# Reading a nanobody's interface with CbpM

The target is CbpM, a chaperone modulatory protein from Gammaproteobacteria. Its site is largely helical, with nonpolar leucine and methionine side chains close to positively charged arginines.

Target sequence: MSKSEIVVIESQHEHVLFTLEEVCERCDIHVDIIVEMIEYGIVEPVEPIEPIEQSTESIWYFNSHALVRLQRAQRLMNGLELNLSGVALSLELMDEIEELQQRIVILSRQLP

Starting nanobody: EVQLVESGGGLVQAGGSLRLSCVASGIFGIFPAVAWYRQPPGNERDWVATILIVITNYADSVKGRFTVSRDNAKNTLYLQMNSLEPEDTATYYCWDALNDIWGQGTLVTVSS

Predicted starting complex, target first:
């Protein structure tokens, strides 16, 4: 309850989108690293806001799922001392492990 | 609902050995991204070692002296500490990087 930080609040707390700048501050990650994480497929920003193909800067937004994934990537990189290639592979393998664990739970409940 | 509990700390003379345990509990079992950290008295937490699925990595200061291992059947991570030095005195923590969960810590004191 005791949050005093400024956050982007949309109506009803489920519609919060984060700008690249906000993600950098919130995750304590340099923008260059986030750009590389996007290139590695670690995270995916939501669709660009730019409606026209003119040469204006795209604005990246990140939803809550992307923020969680960025925070996990940051923890793996900084807390486990992995480089970005190691982070990308690790997250992909962990996604697979989580999926298989969930399937095991479902199948276990089907046993007599 | 994930919980980590460290044990095995104590007082040991320089040159001695200790083995720490970190028991993980949770609904889904396996914790594929776990690390050991230590906090010397009056200092910040320092990374000690990582076990990522089957891959291990160590801080330079402990390479060759410390070994991590895991018993997946017991959801237990071990830290074997050999050739202990007074500089290894710290509270040792295990950390689940995916869920950002820390154990309560176990104190290791190495006397000269």
């Amino acid at each position: 309850m005791s949050k005093s930080e400024i956050v982007v609040i949309e109506s009803q707390h489920e519609h919060v989108l984060f700008t690249l700048e906000e993600v950098c501050e919130r995750c304590d990650i340099h923008v260059d690293i986030i750009v590389e994480m996007i290139e590695y497929g670690i995270v995916e920003p939501v669709e660009p806001i730019e409606p026209i193909e003119q040469s204006t800067e795209s604005i990246w937004y990140f939803n809550s799922h992307a923020l969680v994934r960025l925070q996990r990537a940051q923890r793996l990189m900084n807390g486990l001392e992995l480089n970005l290639s190691g982070v990308a592979l690790s997250l992909e393998l962990m996604d697979e492990i989580e999926e298989l664990q969930q399937r095991i739970v479902i199948l276990s409940r089907q046993l007599p | 609902e994930v919980q980590l509990v460290e044990s095995g700390g104590g007082l040991v003379q320089a040159g001695g050995s200790l083995r720490l345990s970190c028991v993980a509990s949770g609904i889904f079992g396996i914790f594929p991204a776990v690390a050991w950290y230590r906090q010397p008295p009056g200092n910040e937490r320092d990374w000690v070692a990582t076990i990522l699925i089957v891959i291990t990595n160590y801080a330079d200061s402990v390479k060759g002296r410390f070994t991590v291992s895991r018993d997946n059947a017991k959801n237990t991570l071990y830290l074997q500490m050999n050739s202990l030095e007074p500089e290894d005195t710290a509270t040792y923590y295990c950390w689940d990087a995916l869920n950002d969960i820390w154990g309560q810590g176990t104190l290791v004191t190495v006397s000269s």

Every structure and outcome here is a computed prediction, and none has been checked in the lab. Numbering runs sequentially along each chain, not by an antibody scheme. Each candidate is made from, and compared with, the best design so far, called the reference. CDR1, CDR2 and CDR3 are the nanobody's binding loops.

## The loops around target Leu80 and Met94

Q: What happens on changing isoleucine 30 to valine in CDR1 and threonine 50 to alanine in CDR2?

A: Predicted affinity holds about level, and the starting design remains the reference. Ile30 only grazes target Gln101, whereas Val30 rests against target Ile97. Meanwhile, the smaller Ala50 gives up most of threonine's contact with target Leu80. The gain and loss may cancel.

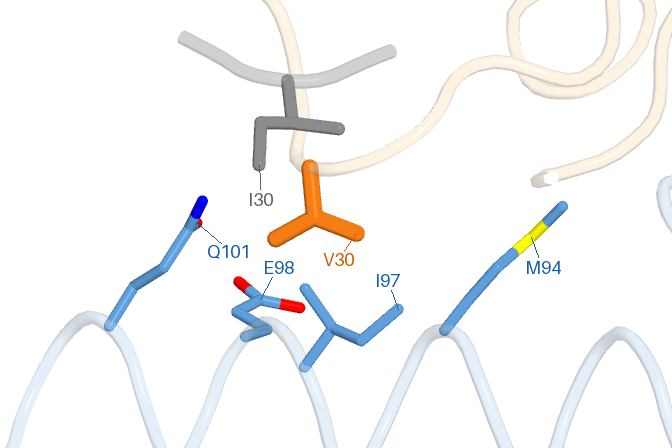
Isoleucine 30 to valine, with the old side chain gray, the new one orange, and target Met94, Ile97, Glu98 and Gln101 blue. Here and below, any dashes link polar atoms that lie close in one sampled model; the text follows the consensus of the predictions, so the two can differ.

Q: What about phenylalanine 28 to leucine, isoleucine 53 to threonine and alanine 97 to leucine, one mutation in each loop?

A: The candidate scores below the reference. Originally, Phe28 meets target Val105, Ile53 meets target Leu93, and Ala97 lies against target Leu80 while its backbone hydrogen-bonds to target Arg75. The mutant cannot be placed reliably, so reduced nonpolar contact and crowding at position 97 are only possible explanations.

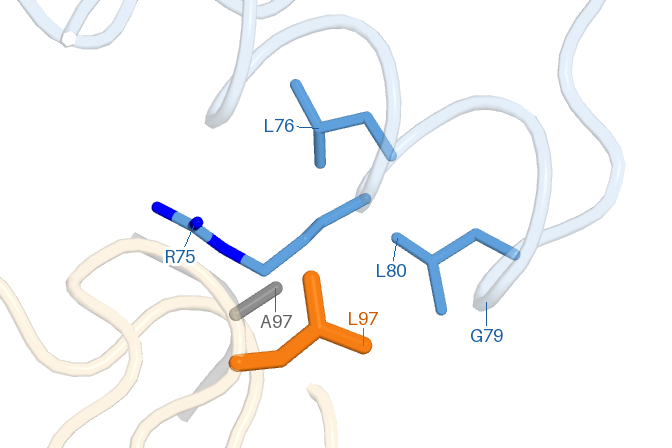
Alanine 97 to leucine, with target Arg75, Leu76, Gly79 and Leu80.

Q: How does CDR3 respond to alanine 97 to aspartate plus asparagine 99 to arginine?

A: Predicted binding is weaker. In the reference, Ala97 contacts target Arg75 and Leu80, and Asn99 brushes target Arg72. Aspartate could complement those arginines while an added arginine could repel them, but no dependable pose emerges to explain the loss.

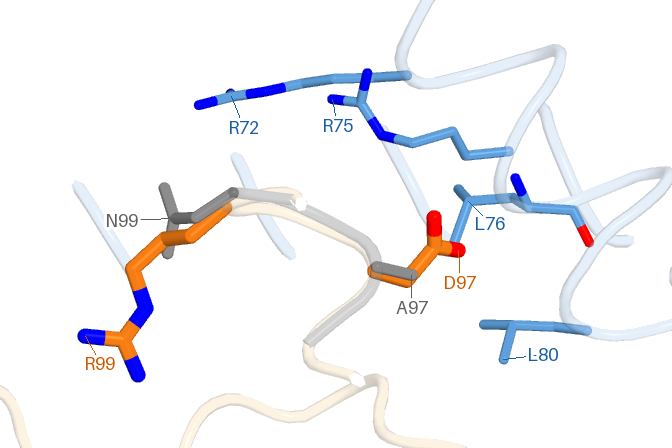
Alanine 97 to aspartate and asparagine 99 to arginine, overlaid on the earlier pose with target Arg72, Arg75, Leu76 and Leu80.

Q: What does alanine 35 to valine do at the end of CDR1?

A: It is predicted to weaken binding. Ala35 just reaches target Leu80, and the mutant's placement is uncertain. Valine's branched side chain may need more room than the interface or the nanobody's own fold allows.

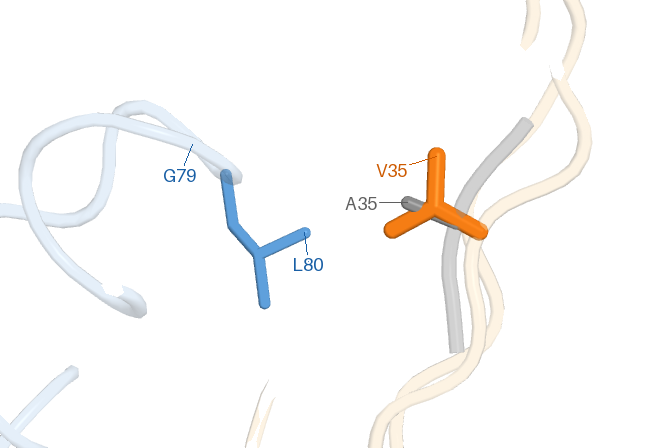
Alanine 35 to valine, with target Gly79 and Leu80.

Q: What follows from alanine 33 to methionine in CDR1, with tryptophan 95 to glutamine and alanine 97 to leucine in CDR3?

A: Predicted affinity falls. In the reference, Ala33 touches target Met94, Trp95 spreads across target Arg75, Gly79 and Leu80, and Ala97 shares that leucine. Removing the broad ring while enlarging both alanines could spoil the fit, though the new contacts are unresolved.

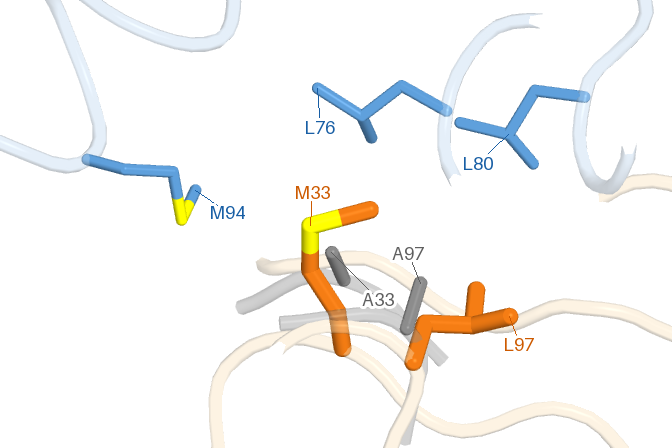
Alanine 97 to leucine and alanine 33 to methionine, with target Leu76, Leu80 and Met94.

Q: How does CDR1 fare with phenylalanine 28 to leucine, alanine 33 to tyrosine and valine 34 to leucine?

A: This set scores below the starting design, which is still the reference. It alters the side chains meeting target Val105 and Met94, along with Val34, which skims target Leu80. With no trustworthy pose, the loss cannot be traced to any one mutation.

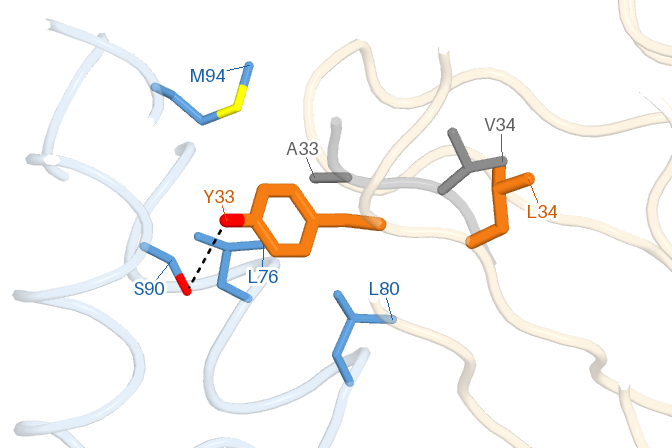
Alanine 33 to tyrosine and valine 34 to leucine, with target Leu76, Leu80, Ser90 and Met94.

Q: What about alanine 33 to phenylalanine in CDR1, with alanine 97 to aspartate and leucine 98 to methionine in CDR3?

A: Predicted affinity rises, and this candidate becomes the reference. Phe33 keeps alanine's contact with target Met94 and extends to target Arg72, Arg75 and Leu76. Asp97 forms salt bridges with both arginines, and its backbone hydrogen bond moves from target Arg75 to Arg72. Met98 loses leucine's backbone bonds to those arginines but lies along target Met94 and Ile97.

The whole pose shifts. Binder Phe28 gains target Gln101 and Ile104, and binder Phe31 also reaches that glutamine. Binder Tyr37 loses its hydrogen bond to target Gly79, and CDR2 loses contacts with target Leu82 and Leu93. Wider packing and paired charges plausibly outweigh these losses, but the three mutations share the credit.

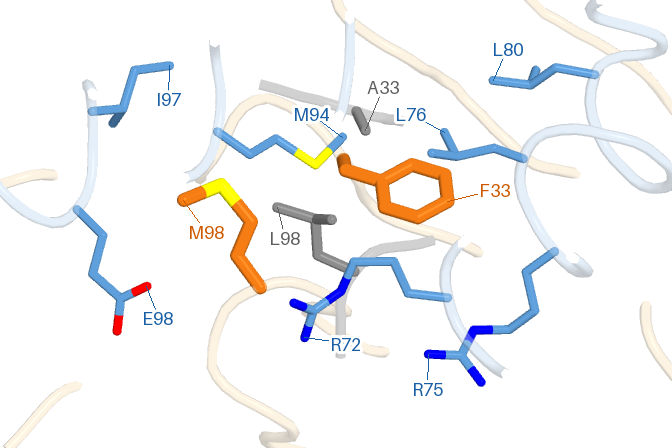
Leucine 98 to methionine and alanine 33 to phenylalanine, with target residues including Arg72, Arg75, Leu76, Met94 and Ile97.

## CDR2 and its neighbors at the interface

Q: What is the effect of asparagine 57 to proline in CDR2?

A: Predicted affinity decreases sharply. Asn57 hydrogen-bonds to the backbone of target Gly79 and nestles against it and target Leu80. The mutant has no reliable pose, but proline cannot donate a hydrogen bond and may also distort the nanobody's backbone.

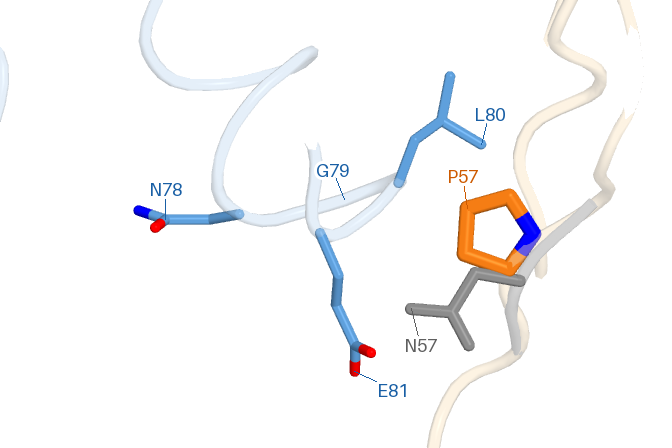
Asparagine 57 to proline, overlaid on the earlier pose with target Asn78, Gly79, Leu80 and Glu81.

Q: And phenylalanine 33 to isoleucine?

A: The candidate scores far below the reference. Phe33 spans target Arg72, Arg75, Leu76 and Met94, while the isoleucine version cannot be positioned with confidence. Being nonpolar seems insufficient here: a shorter, branched side chain probably lacks the ring's reach and flat face.

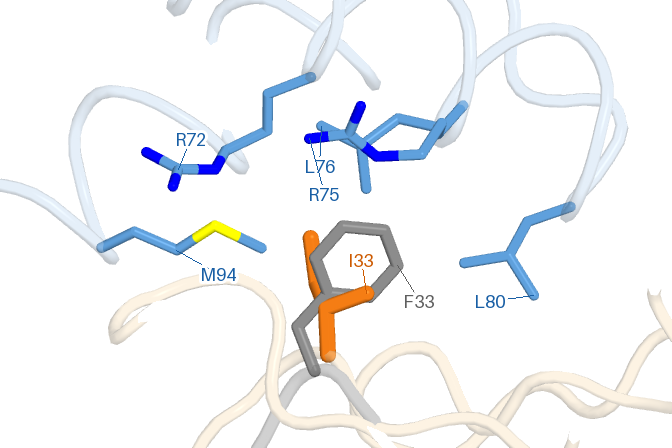
Phenylalanine 33 to isoleucine, overlaid on the earlier pose with target Arg72, Arg75, Leu76, Leu80 and Met94.

Q: What does isoleucine 55 to methionine do in CDR2?

A: Predicted binding is essentially unchanged, so the reference keeps Ile55. Isoleucine leans on target Leu80, and methionine leans on target Leu82 instead. Trading one nonpolar contact for another appears to be an even exchange.

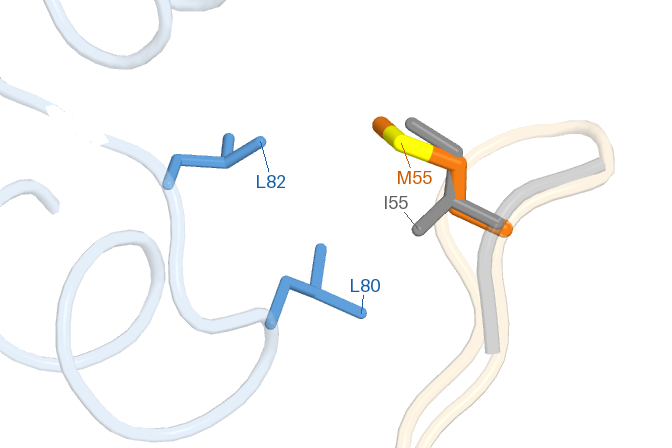
Isoleucine 55 to methionine, with target Leu80 and Leu82.

Q: What comes of phenylalanine 28 to glutamate, phenylalanine 33 to aspartate and methionine 98 to leucine?

A: Together they are predicted to weaken binding greatly. In the reference, Phe28 covers target Gln101, Ile104 and Val105, Phe33 spans the target's arginines, Leu76 and Met94, and Met98 meets target Met94 and Ile97. No clear pose remains. Replacing rings with acids probably sacrifices packing and puts charge against nonpolar surface, though the individual effects cannot be separated.

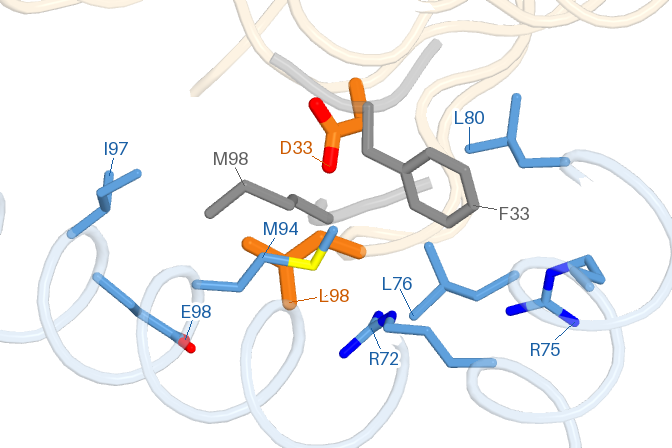
Phenylalanine 33 to aspartate and methionine 98 to leucine, overlaid on the earlier pose with target residues including Arg72, Arg75, Met94 and Ile97.

Q: How does leucine 52 to isoleucine play out in CDR2?

A: Predicted binding is much weaker. Leu52 sits against target Leu80, and the mutant's contacts are uncertain. The two side chains are the same size, so branching nearer the backbone may matter, but the contacts do not explain so large a drop.

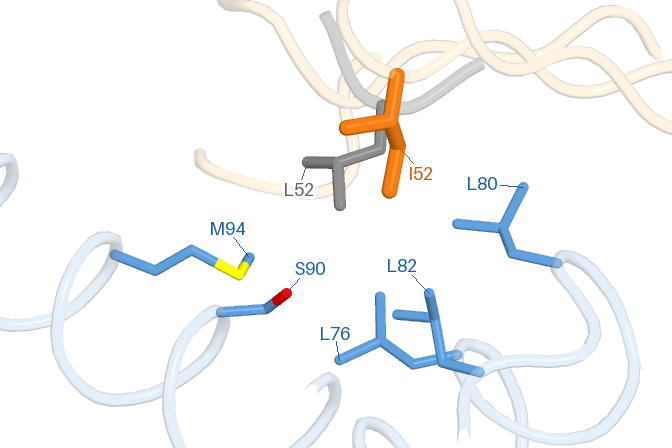
Leucine 52 to isoleucine, with target Leu76, Leu80, Leu82, Ser90 and Met94.

## Along the target's helices, from Val68 to Ile97

Q: What happens with asparagine 99 to arginine and aspartate 100 to leucine in CDR3?

A: Predicted affinity increases, and both mutations enter the reference. Neither old residue holds a steady target contact, nor does Arg99, and Leu100 only grazes target Val68, Arg72 and Arg75. Elsewhere, binder Asn57 gains a hydrogen bond to target Glu81, and binder Asp97 replaces Trp95 in packing against target Arg75.

These modest changes leave the gain partly unexplained. Arg99 also appears in an earlier, lower-scoring candidate, so it cannot be called helpful by itself.

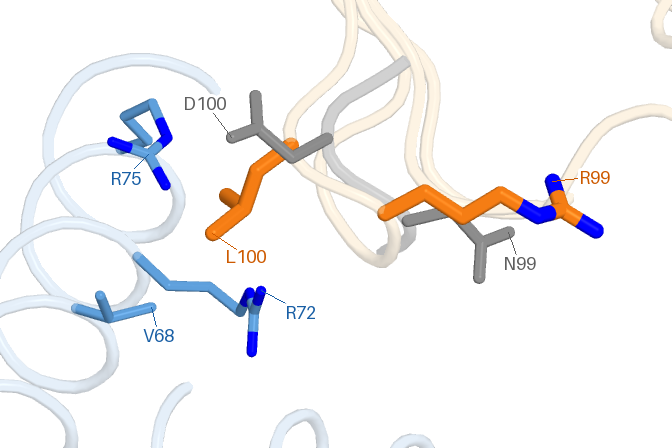
Aspartate 100 to leucine and asparagine 99 to arginine, with target Val68, Arg72 and Arg75.

Q: What about threonine 50 to proline in CDR2?

A: Predicted affinity falls steeply. Thr50 rests on target Leu80, and the proline version finds no convincing pose. Alanine is tolerated here in an earlier pairing despite losing most of that contact, which suggests that proline's backbone constraints are the problem.

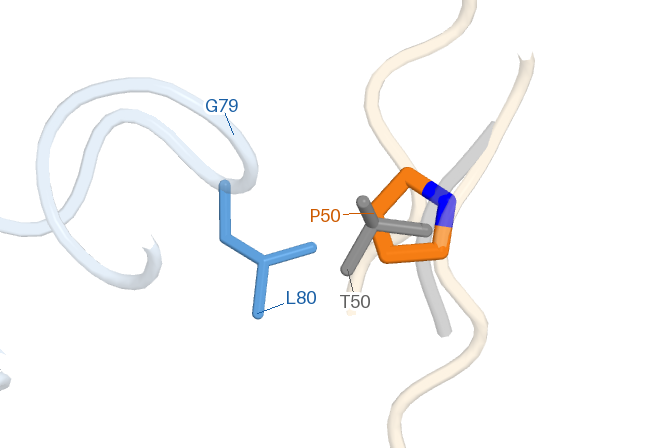
Threonine 50 to proline, overlaid on the earlier pose with target Gly79 and Leu80.

Q: What does proline 32 to valine do in CDR1?

A: It is predicted to strengthen binding and joins the reference. Pro32 scarcely reaches target Ile97, whereas Val32 settles against it. Binder Phe28 loses target Val105, and binder Asn57 loses its bond to target Glu81. Closer nonpolar packing, perhaps helped by a freer backbone, appears to outweigh both losses.

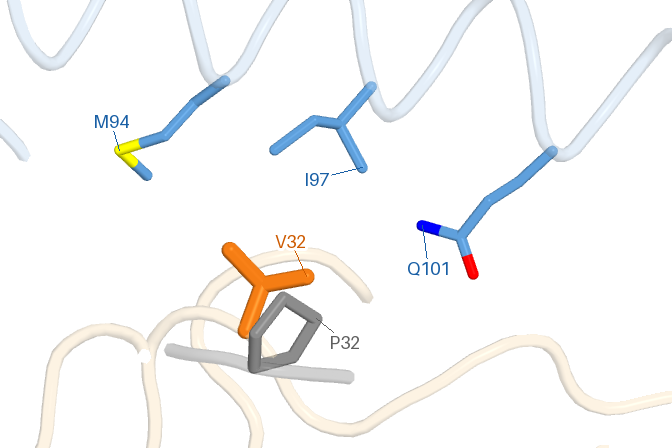
Proline 32 to valine, with the old binder overlaid on the new pose beside target Met94, Ile97 and Gln101.

Q: And threonine 56 to valine in CDR2?

A: The candidate scores about level with the reference and is not carried forward. Thr56 lightly touches target Leu80, while Val56 makes no lasting target contact, and binder Thr50 picks up target Gly79. The hydroxyl at position 56 seems to contribute little.

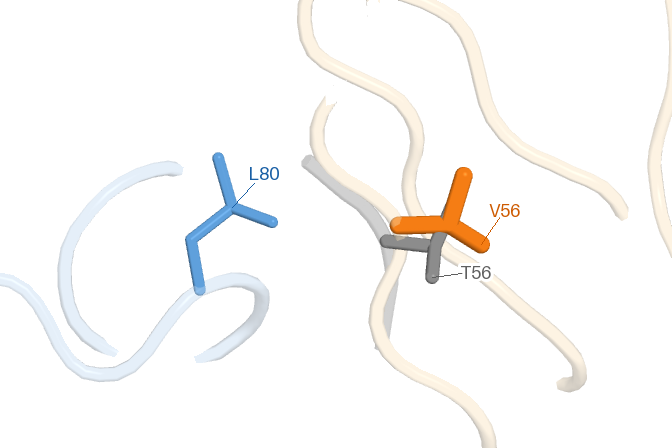
Threonine 56 to valine, with target Leu80.

## The whole interface

The best design combines Val32, Phe33, Asp97, Met98, Arg99 and Leu100. It scores far above the starting nanobody, and its interface is predicted with moderate confidence.

Final sequence: EVQLVESGGGLVQAGGSLRLSCVASGIFGIFVFVAWYRQPPGNERDWVATILIVITNYADSVKGRFTVSRDNAKNTLYLQMNSLEPEDTATYYCWDDMRLIWGQGTLVTVSS

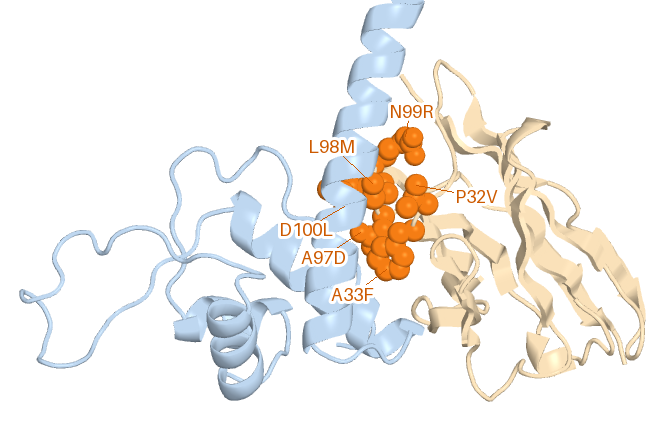
The final complex, with the target pale blue, the binder pale orange and side chains that differ from the start as orange spheres.

The predictions favor a binder that covers CbpM's nonpolar surface and pairs with its arginines. Phenylalanine suits position 33, spanning target Arg72, Arg75, Leu76 and Met94. Alongside it, they favor an acid at 97 for the salt bridges and a flexible nonpolar methionine at 98 against target Met94. Valine at 32 helps as a single mutation, apparently by meeting target Ile97. Arg99 and Leu100 are supported only as a pair; in the final model, the former hydrogen-bonds to target Gln101 and the latter rests on target Val68.

Around target Gly79 and Leu80, the predictions favor keeping leucine at 52 and a hydrogen-bonding asparagine at 57, while 55 and 56 tolerate the similar-sized replacements tried. They disfavor proline at 50 or 57, isoleucine at 33 or 52, valine at 35 in the starting design, and the combination that swaps the rings at 28 and 33 for acids.